Researcher: The target is an HPr-rel-A system PqqD family protein from Pseudomonadota, possibly one domain of it: MSVPTKKGAAVHADGWLLKSWDNEAVLFNTASGDTHYLRPLTLALYETCRDHPGYTVSELTSALAARLGVAESASFREAAEDTLHRLHEIGLLETA

The starting binder is an antibody Fv, with heavy (HC) and light (LC) chains each numbered sequentially: VH: EVTLKESGPALVKPTQTLTLTCTFSGFSLSIDKGSLGWIRQPPGKALEWLANILAEEIKIYNPSLKNRLTISKDTSKNQVVLTMTNMDPVDTATYYCARLMITDGTVWGQGTMVTVSS VL: DIQMTQSPSSLSASVGDRVTITCLASEDIVFLLAWYQQKPGKAPKLLIYAAATLKSGVPSRFSGSGSGTDYTLTISSLQPEDFATYYCQQLDDAPYTFGGGTKVEIK

In silico complex, binder last:
Amino acid sequence: MSVPTKKGAAVHADGWLLKSWDNEAVLFNTASGDTHYLRPLTLALYETCRDHPGYTVSELTSALAARLGVAESASFREAAEDTLHRLHEIGLLETA
Amino acid sequence: EVTLKESGPALVKPTQTLTLTCTFSGFSLSIDKGSLGWIRQPPGKALEWLANILAEEIKIYNPSLKNRLTISKDTSKNQVVLTMTNMDPVDTATYYCARLMITDGTVWGQGTMVTVSS
Amino acid sequence: DIQMTQSPSSLSASVGDRVTITCLASEDIVFLLAWYQQKPGKAPKLLIYAAATLKSGVPSRFSGSGSGTDYTLTISSLQPEDFATYYCQQLDDAPYTFGGGTKVEIK
């Protein structure tokens, strides 16, 4: 299952609390009580989504690459899309 | 600009506990929002990552050493403290404090040499 | 945990040589890899972050490449000040492990 490429992804902030320390963070869901550790790539992508509401998956991938200083390649795009899928699965991202 | 400075004993006897302090200074970022870790390097050997701390409740240790390591963070003093128990001569190394960033923000301390000897 | 295997462990080279050092990660680290230079008695110095982006002030003869699990540091024309030990480190997931190092020596 993948995030639709033609629709924007937006951070669904209600019910979530985030605290970050440089490259890493903990995300707490107030409804479920679950805590999610965000490793560096996941946090960078979360921040990219937060900073660019309405960006398509392609636009978010490019913005993430720029944030990290990484050349955008097929393997990078695949990793970004997998990470977006995980954020969507936990309910942090909404696609229209 | 961020600076990190390690402090602690230069000499420790076998079986003793080593306590190292890393002081975070010279800068704009508060340590309560930063992530710090420890790395060691025995003379002539490779770098070995020891531990990282985000908060007192969020710590990661090198699995091979986890039973000997304790890391803590004192935000009021901008310090991170590493304690290593049951020191042995093989633990002789230079110990570094570092702020490890995935982008252009990584900072290393200059290191402190710890010798474990009778 | 992600293991980093660095090769070669040492090499001998002359000024002007092209030098290539590799790191293999036990799993995909998604370009989250740093390269360091270390001279005797000194702390490691960051050369490259995000696998291929040069830290400000690092000479352009240094370059990084790779993807997935396979990463490479290249020095296009070795200079006298480049004789040092080089380390890779993955920053994808803690514990943030290092490669075993590559000592570059004067031939």

Where does it sit?

Modeller: The HC loops meet target Trp21 through Glu24, where two strands join in a short loop, and also reach target Leu68. The LC loops cover target Glu24, Arg39 and a largely helical, hydrophobic patch including Leu41, Phe76 and Ala79. All structures and binding outcomes here are computational estimates, and none has been measured.

Researcher: LC Ala94, in CDR-L3, has no steady contact with the target. What does LC Ala94→Leu do?

Modeller: Computed binding goes down sharply. No reliable pose emerges, so the contacts offer no explanation.

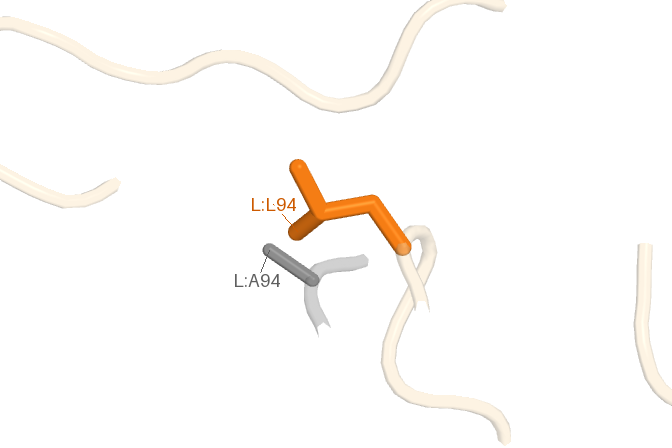
LC Ala94→Leu on the earlier pose, with the old side chain gray and the new orange; target residues, blue elsewhere, are too distant to appear. Each close-up shows one of several predicted models, with close polar atoms joined by dashes; the description keeps to bonds found in a majority of the models.

Researcher: HC Asp32 and Ile102 make backbone hydrogen bonds to target Trp21 and Asn23, respectively, and the isoleucine also contacts target Pro40 and Leu68. What about HC Asp32→Lys with HC Ile102→Trp?

Modeller: The pair is predicted to bind far worse, and its placement is uncertain. Tryptophan may overfill the isoleucine's space, but the charge reversal could also be responsible.

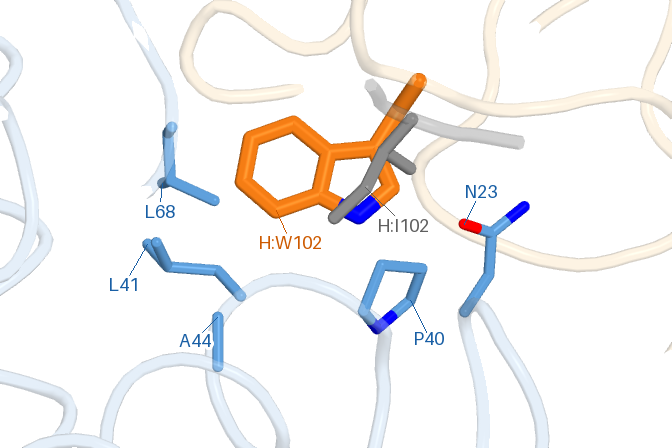
HC Ile102→Trp with target Asn23, Pro40, Leu41 and Leu68.

Researcher: HC Ser35, in CDR-H1, lies against target Trp21 and Asp22, with a backbone hydrogen bond to the latter. How does HC Ser35→Phe fare?

Modeller: It is a much poorer predicted binder, with no dependable pose. A ring probably cannot fit so close to the target's loop.

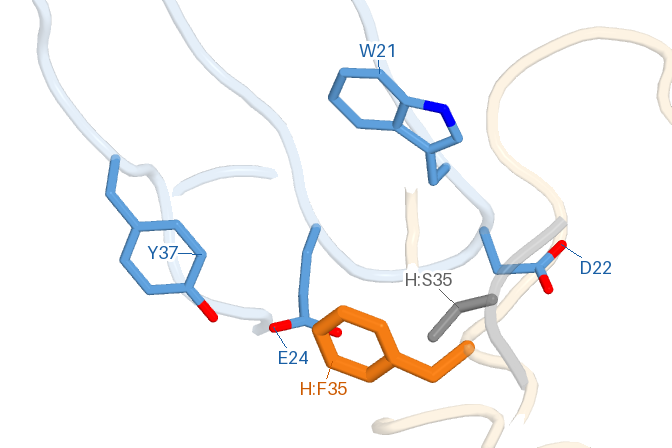
HC Ser35→Phe on the earlier pose, with target Trp21, Asp22, Glu24 and Tyr37.

Researcher: And HC Leu29→Ile, where the leucine only grazes target Asp22?

Modeller: That candidate is predicted to bind far more weakly and cannot be placed reliably. So faint a contact doesn't explain it; branching nearer the backbone might disturb CDR-H1.

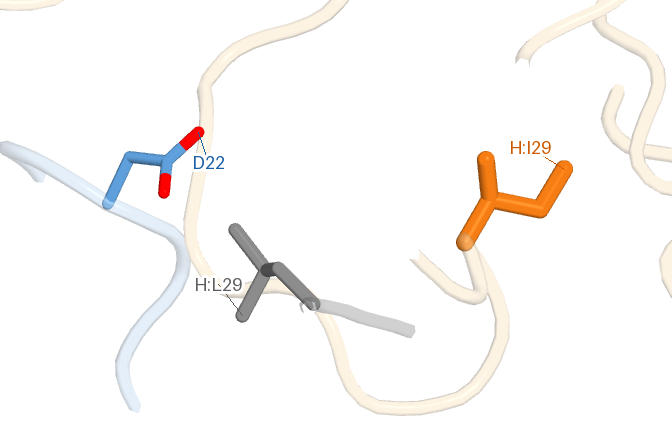
HC Leu29→Ile on the earlier pose, with target Asp22.

Researcher: HC Thr103, in CDR-H3, rests against target Leu68. What happens with HC Thr103→Met?

Modeller: Computed binding drops steeply. The new contacts are uncertain, but a longer side chain may crowd that spot.

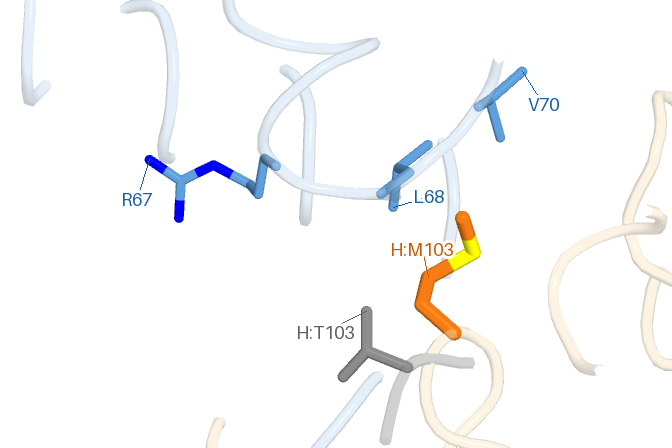
HC Thr103→Met on the earlier pose, with target Arg67, Leu68 and Val70.

Researcher: LC Ala50, in CDR-L2, brushes target Leu68, Gly69 and Val70. What of LC Ala50→Gln?

Modeller: It is predicted to bind much worse, without a settled pose. A larger, polar group may be hard to accommodate beside these nonpolar residues.

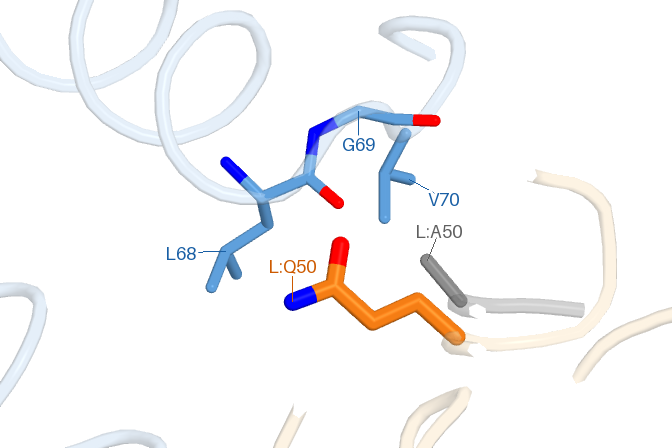
LC Ala50→Gln on the earlier pose, with target Leu68, Gly69 and Val70.

Researcher: Returning to the threonine against target Leu68, what does HC Thr103→Gly give?

Modeller: A poorer predicted binder, with uncertain placement. Glycine removes the side chain and may loosen the loop. Taken with methionine, this suggests that an intermediate size suits the position.

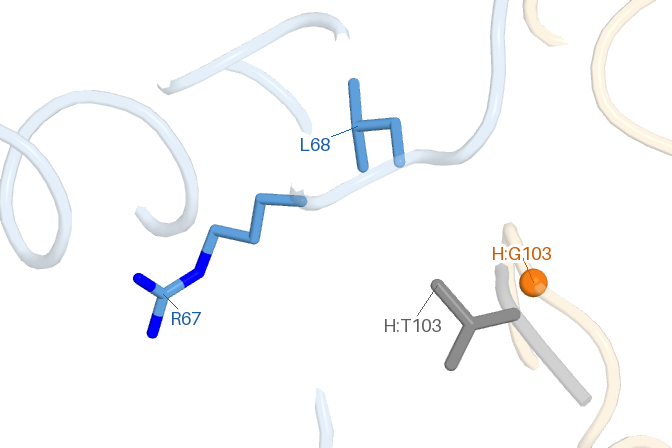
HC Thr103→Gly with target Arg67 and Leu68.

Researcher: HC Leu54 contacts target Trp21 and Glu24, with a backbone hydrogen bond to the former, while HC Arg99 forms a salt bridge with target Asp22. How about HC Leu54→Trp plus HC Arg99→Tyr?

Modeller: Computed binding falls a long way, leaving no trustworthy pose. Tyrosine cannot keep the salt bridge and tryptophan adds bulk; either could account for it.

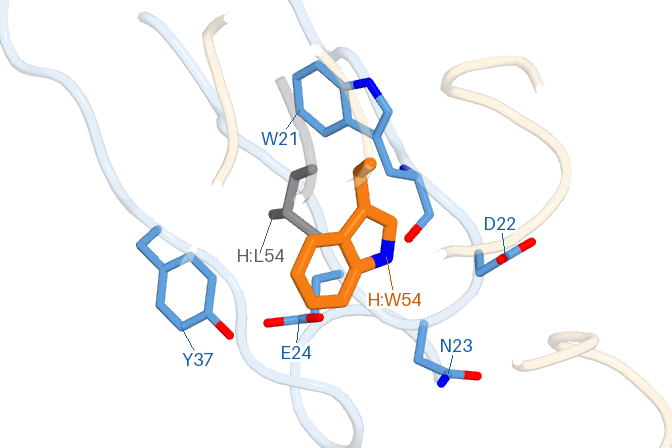
HC Leu54→Trp on the earlier pose, with target Trp21 through Glu24 and Tyr37.

Researcher: LC Leu32, in CDR-L1, meets target Leu41. What follows from LC Leu32→Tyr?

Modeller: It is predicted to bind much more weakly, and its contacts are unresolved. Tyrosine may be too large or polar for this hydrophobic contact. The starting Fv remains the best design so far.

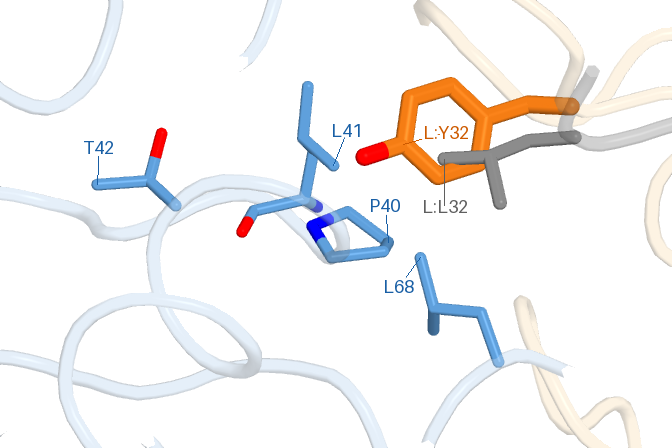
LC Leu32→Tyr on the earlier pose, with target Pro40, Leu41, Thr42 and Leu68.

Researcher: HC Gly34, in CDR-H1, just reaches target Trp21 and Asp22. What does HC Gly34→Met do?

Modeller: Computed binding goes up, and the mutation is carried forward. Methionine still only grazes those residues, and HC Ile58 loses its contact with target Val26, so the contacts don't explain the gain. Replacing a flexible glycine may steady the loop.

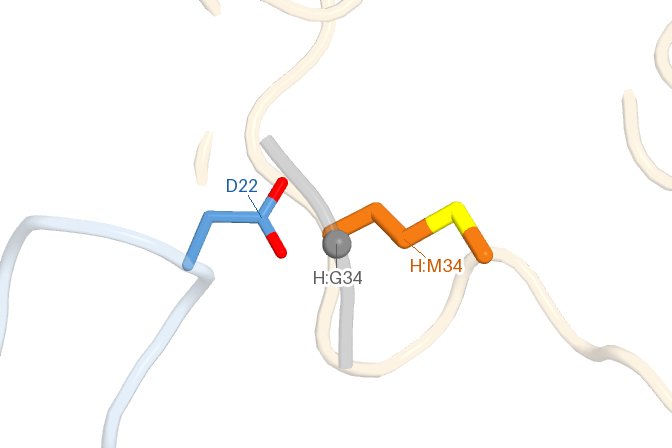
HC Gly34→Met with target Asp22.

Researcher: With HC Met34 in place, what about LC Ala94→Leu again, the alanine still lacking a steady contact?

Modeller: This time it is predicted to bind better, and becomes the best design so far. The leucine rests against target Glu24, and LC Tyr96 gains contact with target Pro40, plausibly giving a snugger fit. Only HC Met34 separates this candidate from the earlier leucine one, so the mutation's predicted effect depends on the other chain.

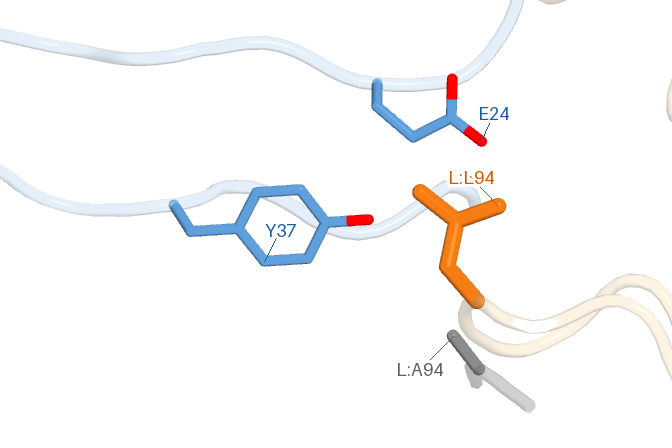
LC Ala94→Leu with target Glu24 and Tyr37.

Researcher: LC Tyr96, in CDR-L3, hydrogen-bonds to target Glu24 besides touching target Pro40. How does LC Tyr96→Arg compare?

Modeller: It is a far poorer predicted binder. Arginine forms a salt bridge with target Glu24, while HC Ile58 reaches target Val26 and LC Leu94 reaches target Tyr37. However, HC Leu100 loses its backbone hydrogen bond to target Asn23, and HC Ile102 leaves target Leu68. Disturbing CDR-H3 may cost more than the charge pair returns.

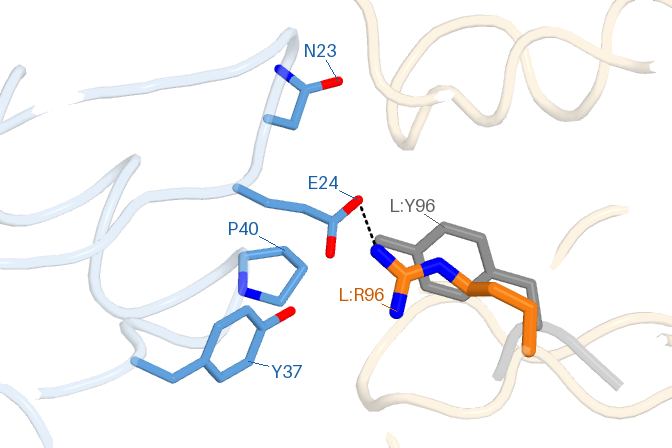
LC Tyr96→Arg with target Asn23, Glu24, Tyr37 and Pro40.

Researcher: And LC Leu94→Tyr, replacing the leucine that lies against target Glu24?

Modeller: Computed binding goes down. The new tyrosine touches and hydrogen-bonds to target Glu24, but LC Tyr96 loses both its own bond there and its contact with target Pro40. The two tyrosines may compete for one partner.

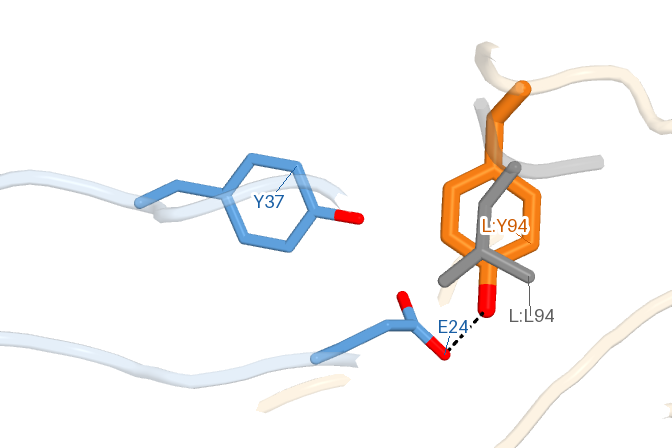
LC Leu94→Tyr with target Glu24 and Tyr37.

Researcher: What does LC Tyr96→Lys do, given that tyrosine's contacts with target Glu24 and Pro40?

Modeller: Predicted binding is about the same, so tyrosine stays. Lysine makes a salt bridge with target Glu24 and a hydrogen bond to target Tyr37. As with arginine, contacts with target Val26 and Tyr37 appear and the HC Leu100 bond goes. LC Val30 also leaves target Ala79, and LC Leu32 leaves target Leu41. Gains and losses seem to cancel. HC Ile102 keeps its contact with target Leu68, which may partly explain the difference from arginine.

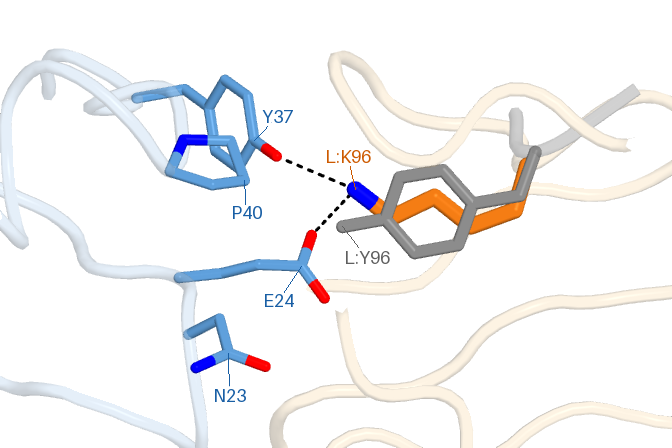
LC Tyr96→Lys with target Asn23, Glu24, Tyr37 and Pro40.

Researcher: Neither HC Glu56 in CDR-H2 nor HC Asp104 in CDR-H3 steadily touches the target. What about HC Glu56→Asp with HC Asp104→Asn?

Modeller: Together they are predicted to bind far worse, with no clear pose. Direct contacts don't account for this; either residue might help maintain its loop's shape.

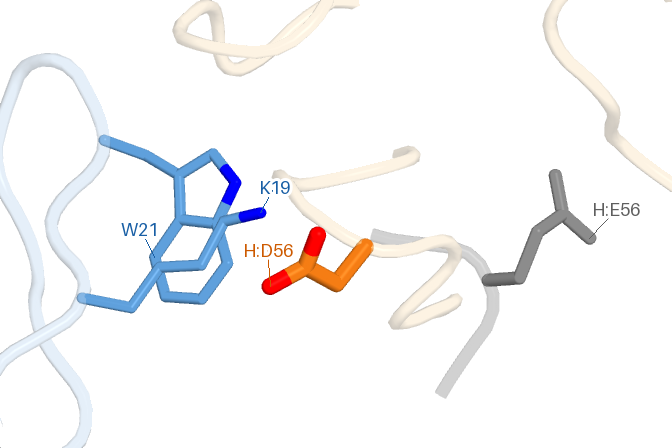
HC Glu56→Asp on the earlier pose, with target Lys19 and Trp21.

Researcher: HC Ser35 contacts target Asp22, including a backbone hydrogen bond, and LC Tyr96 engages target Glu24 and Pro40. How does HC Ser35→Gly with LC Tyr96→His fare?

Modeller: Computed binding goes down heavily. Glycine keeps the backbone bond but not the packing, and histidine scarcely reaches target Glu24. HC Met101 leaves target Asp22, HC Ile102 loses its bond to target Asn23, and LC Val30 leaves target Ala79. Smaller side chains may loosen the interface, though neither mutation can be blamed alone.

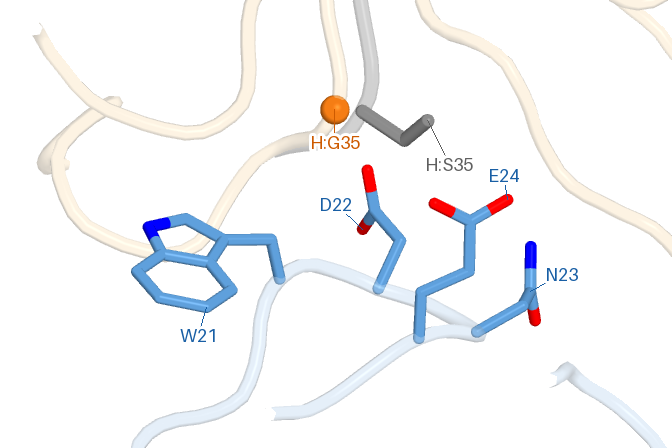
HC Ser35→Gly with target Trp21 through Glu24.

Researcher: HC Asp32 has its backbone bond to target Trp21, and LC Val30, in CDR-L1, contacts target Leu41 and Ala79. What comes of HC Asp32→Tyr with LC Val30→Lys?

Modeller: This candidate is predicted to bind more tightly, and both mutations are kept. The tyrosine only brushes target Trp21. The lysine lies against target Leu41 and near target Arg39, a normally unfavorable meeting of like charges. LC Glu27 gains a salt bridge with that arginine, which may supply the benefit, but the credit cannot be divided between the mutations.

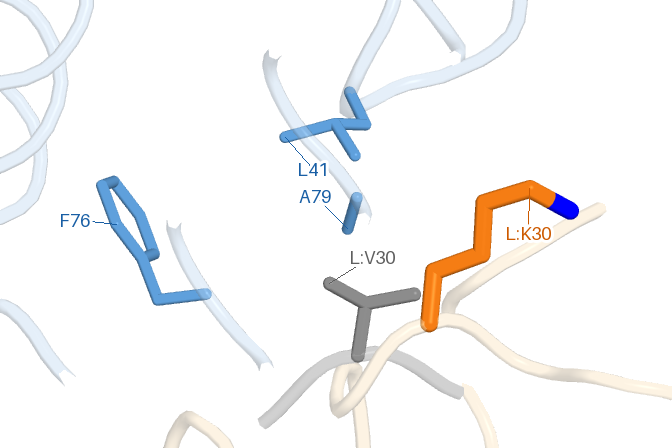
LC Val30→Lys with target Leu41, Phe76 and Ala79.

Researcher: HC Arg99 pairs with target Asp22, and LC Leu91 lightly touches target Pro40. What about HC Arg99→Lys with LC Leu91→Tyr?

Modeller: The result is a much poorer predicted binder that cannot be positioned confidently. Lysine keeps the charge but may miss arginine's geometry, or tyrosine may crowd the interface.

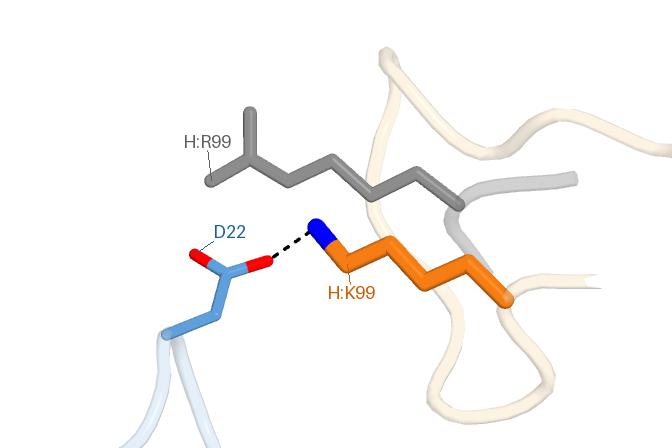
HC Arg99→Lys with target Asp22.

Researcher: Which design is best overall?

Modeller: The one carrying HC Asp32→Tyr, HC Gly34→Met, LC Val30→Lys and LC Ala94→Leu, which is predicted to bind far better than the start: VH: EVTLKESGPALVKPTQTLTLTCTFSGFSLSIYKMSLGWIRQPPGKALEWLANILAEEIKIYNPSLKNRLTISKDTSKNQVVLTMTNMDPVDTATYYCARLMITDGTVWGQGTMVTVSS VL: DIQMTQSPSSLSASVGDRVTITCLASEDIKFLLAWYQQKPGKAPKLLIYAAATLKSGVPSRFSGSGSGTDYTLTISSLQPEDFATYYCQQLDDLPYTFGGGTKVEIK

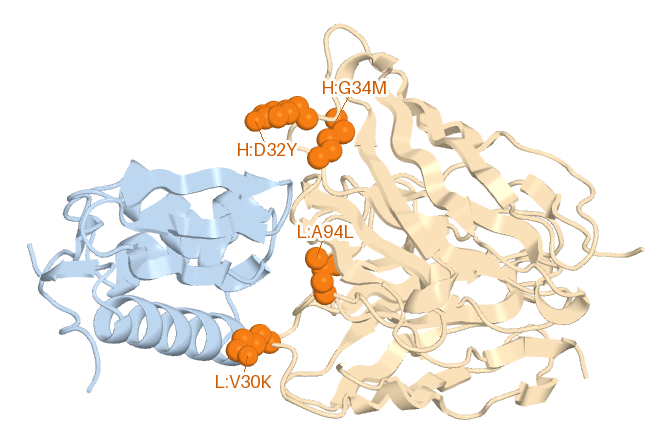
The whole final complex, target pale blue and binder pale orange, with side chains that differ from the start as orange spheres.

Researcher: What does this target want from a binder?

Modeller: The predictions favor backbone hydrogen bonds to target Trp21, Asp22 and Asn23, involving HC Lys33, Ser35, Leu54, Leu100 and Ile102. Around these sit complementary polar partners: HC Arg99 for target Asp22, LC Tyr96 for target Glu24, and acidic LC Glu27, Asp92 and Asp93 for target Arg39. Hydrophobic side chains cover the rest, with HC Leu54, Ala55 and Ile58 on target Trp21, HC Ile102 on target Pro40 and Leu68, LC Phe31 on target Phe76, and LC Leu32 on target Leu41.

They also favor methionine at HC 34, leucine at LC 94 once that methionine is present, and HC Tyr32 together with LC Lys30. They argue against added bulk at HC Ser35, HC Thr103, LC Leu32 and LC Ala50, and against glycine at HC 103. At LC 96, lysine is tolerated but arginine is not, so a new salt bridge alone is insufficient. Even conservative changes with little target contact, such as HC Leu29→Ile, can sharply lower computed binding.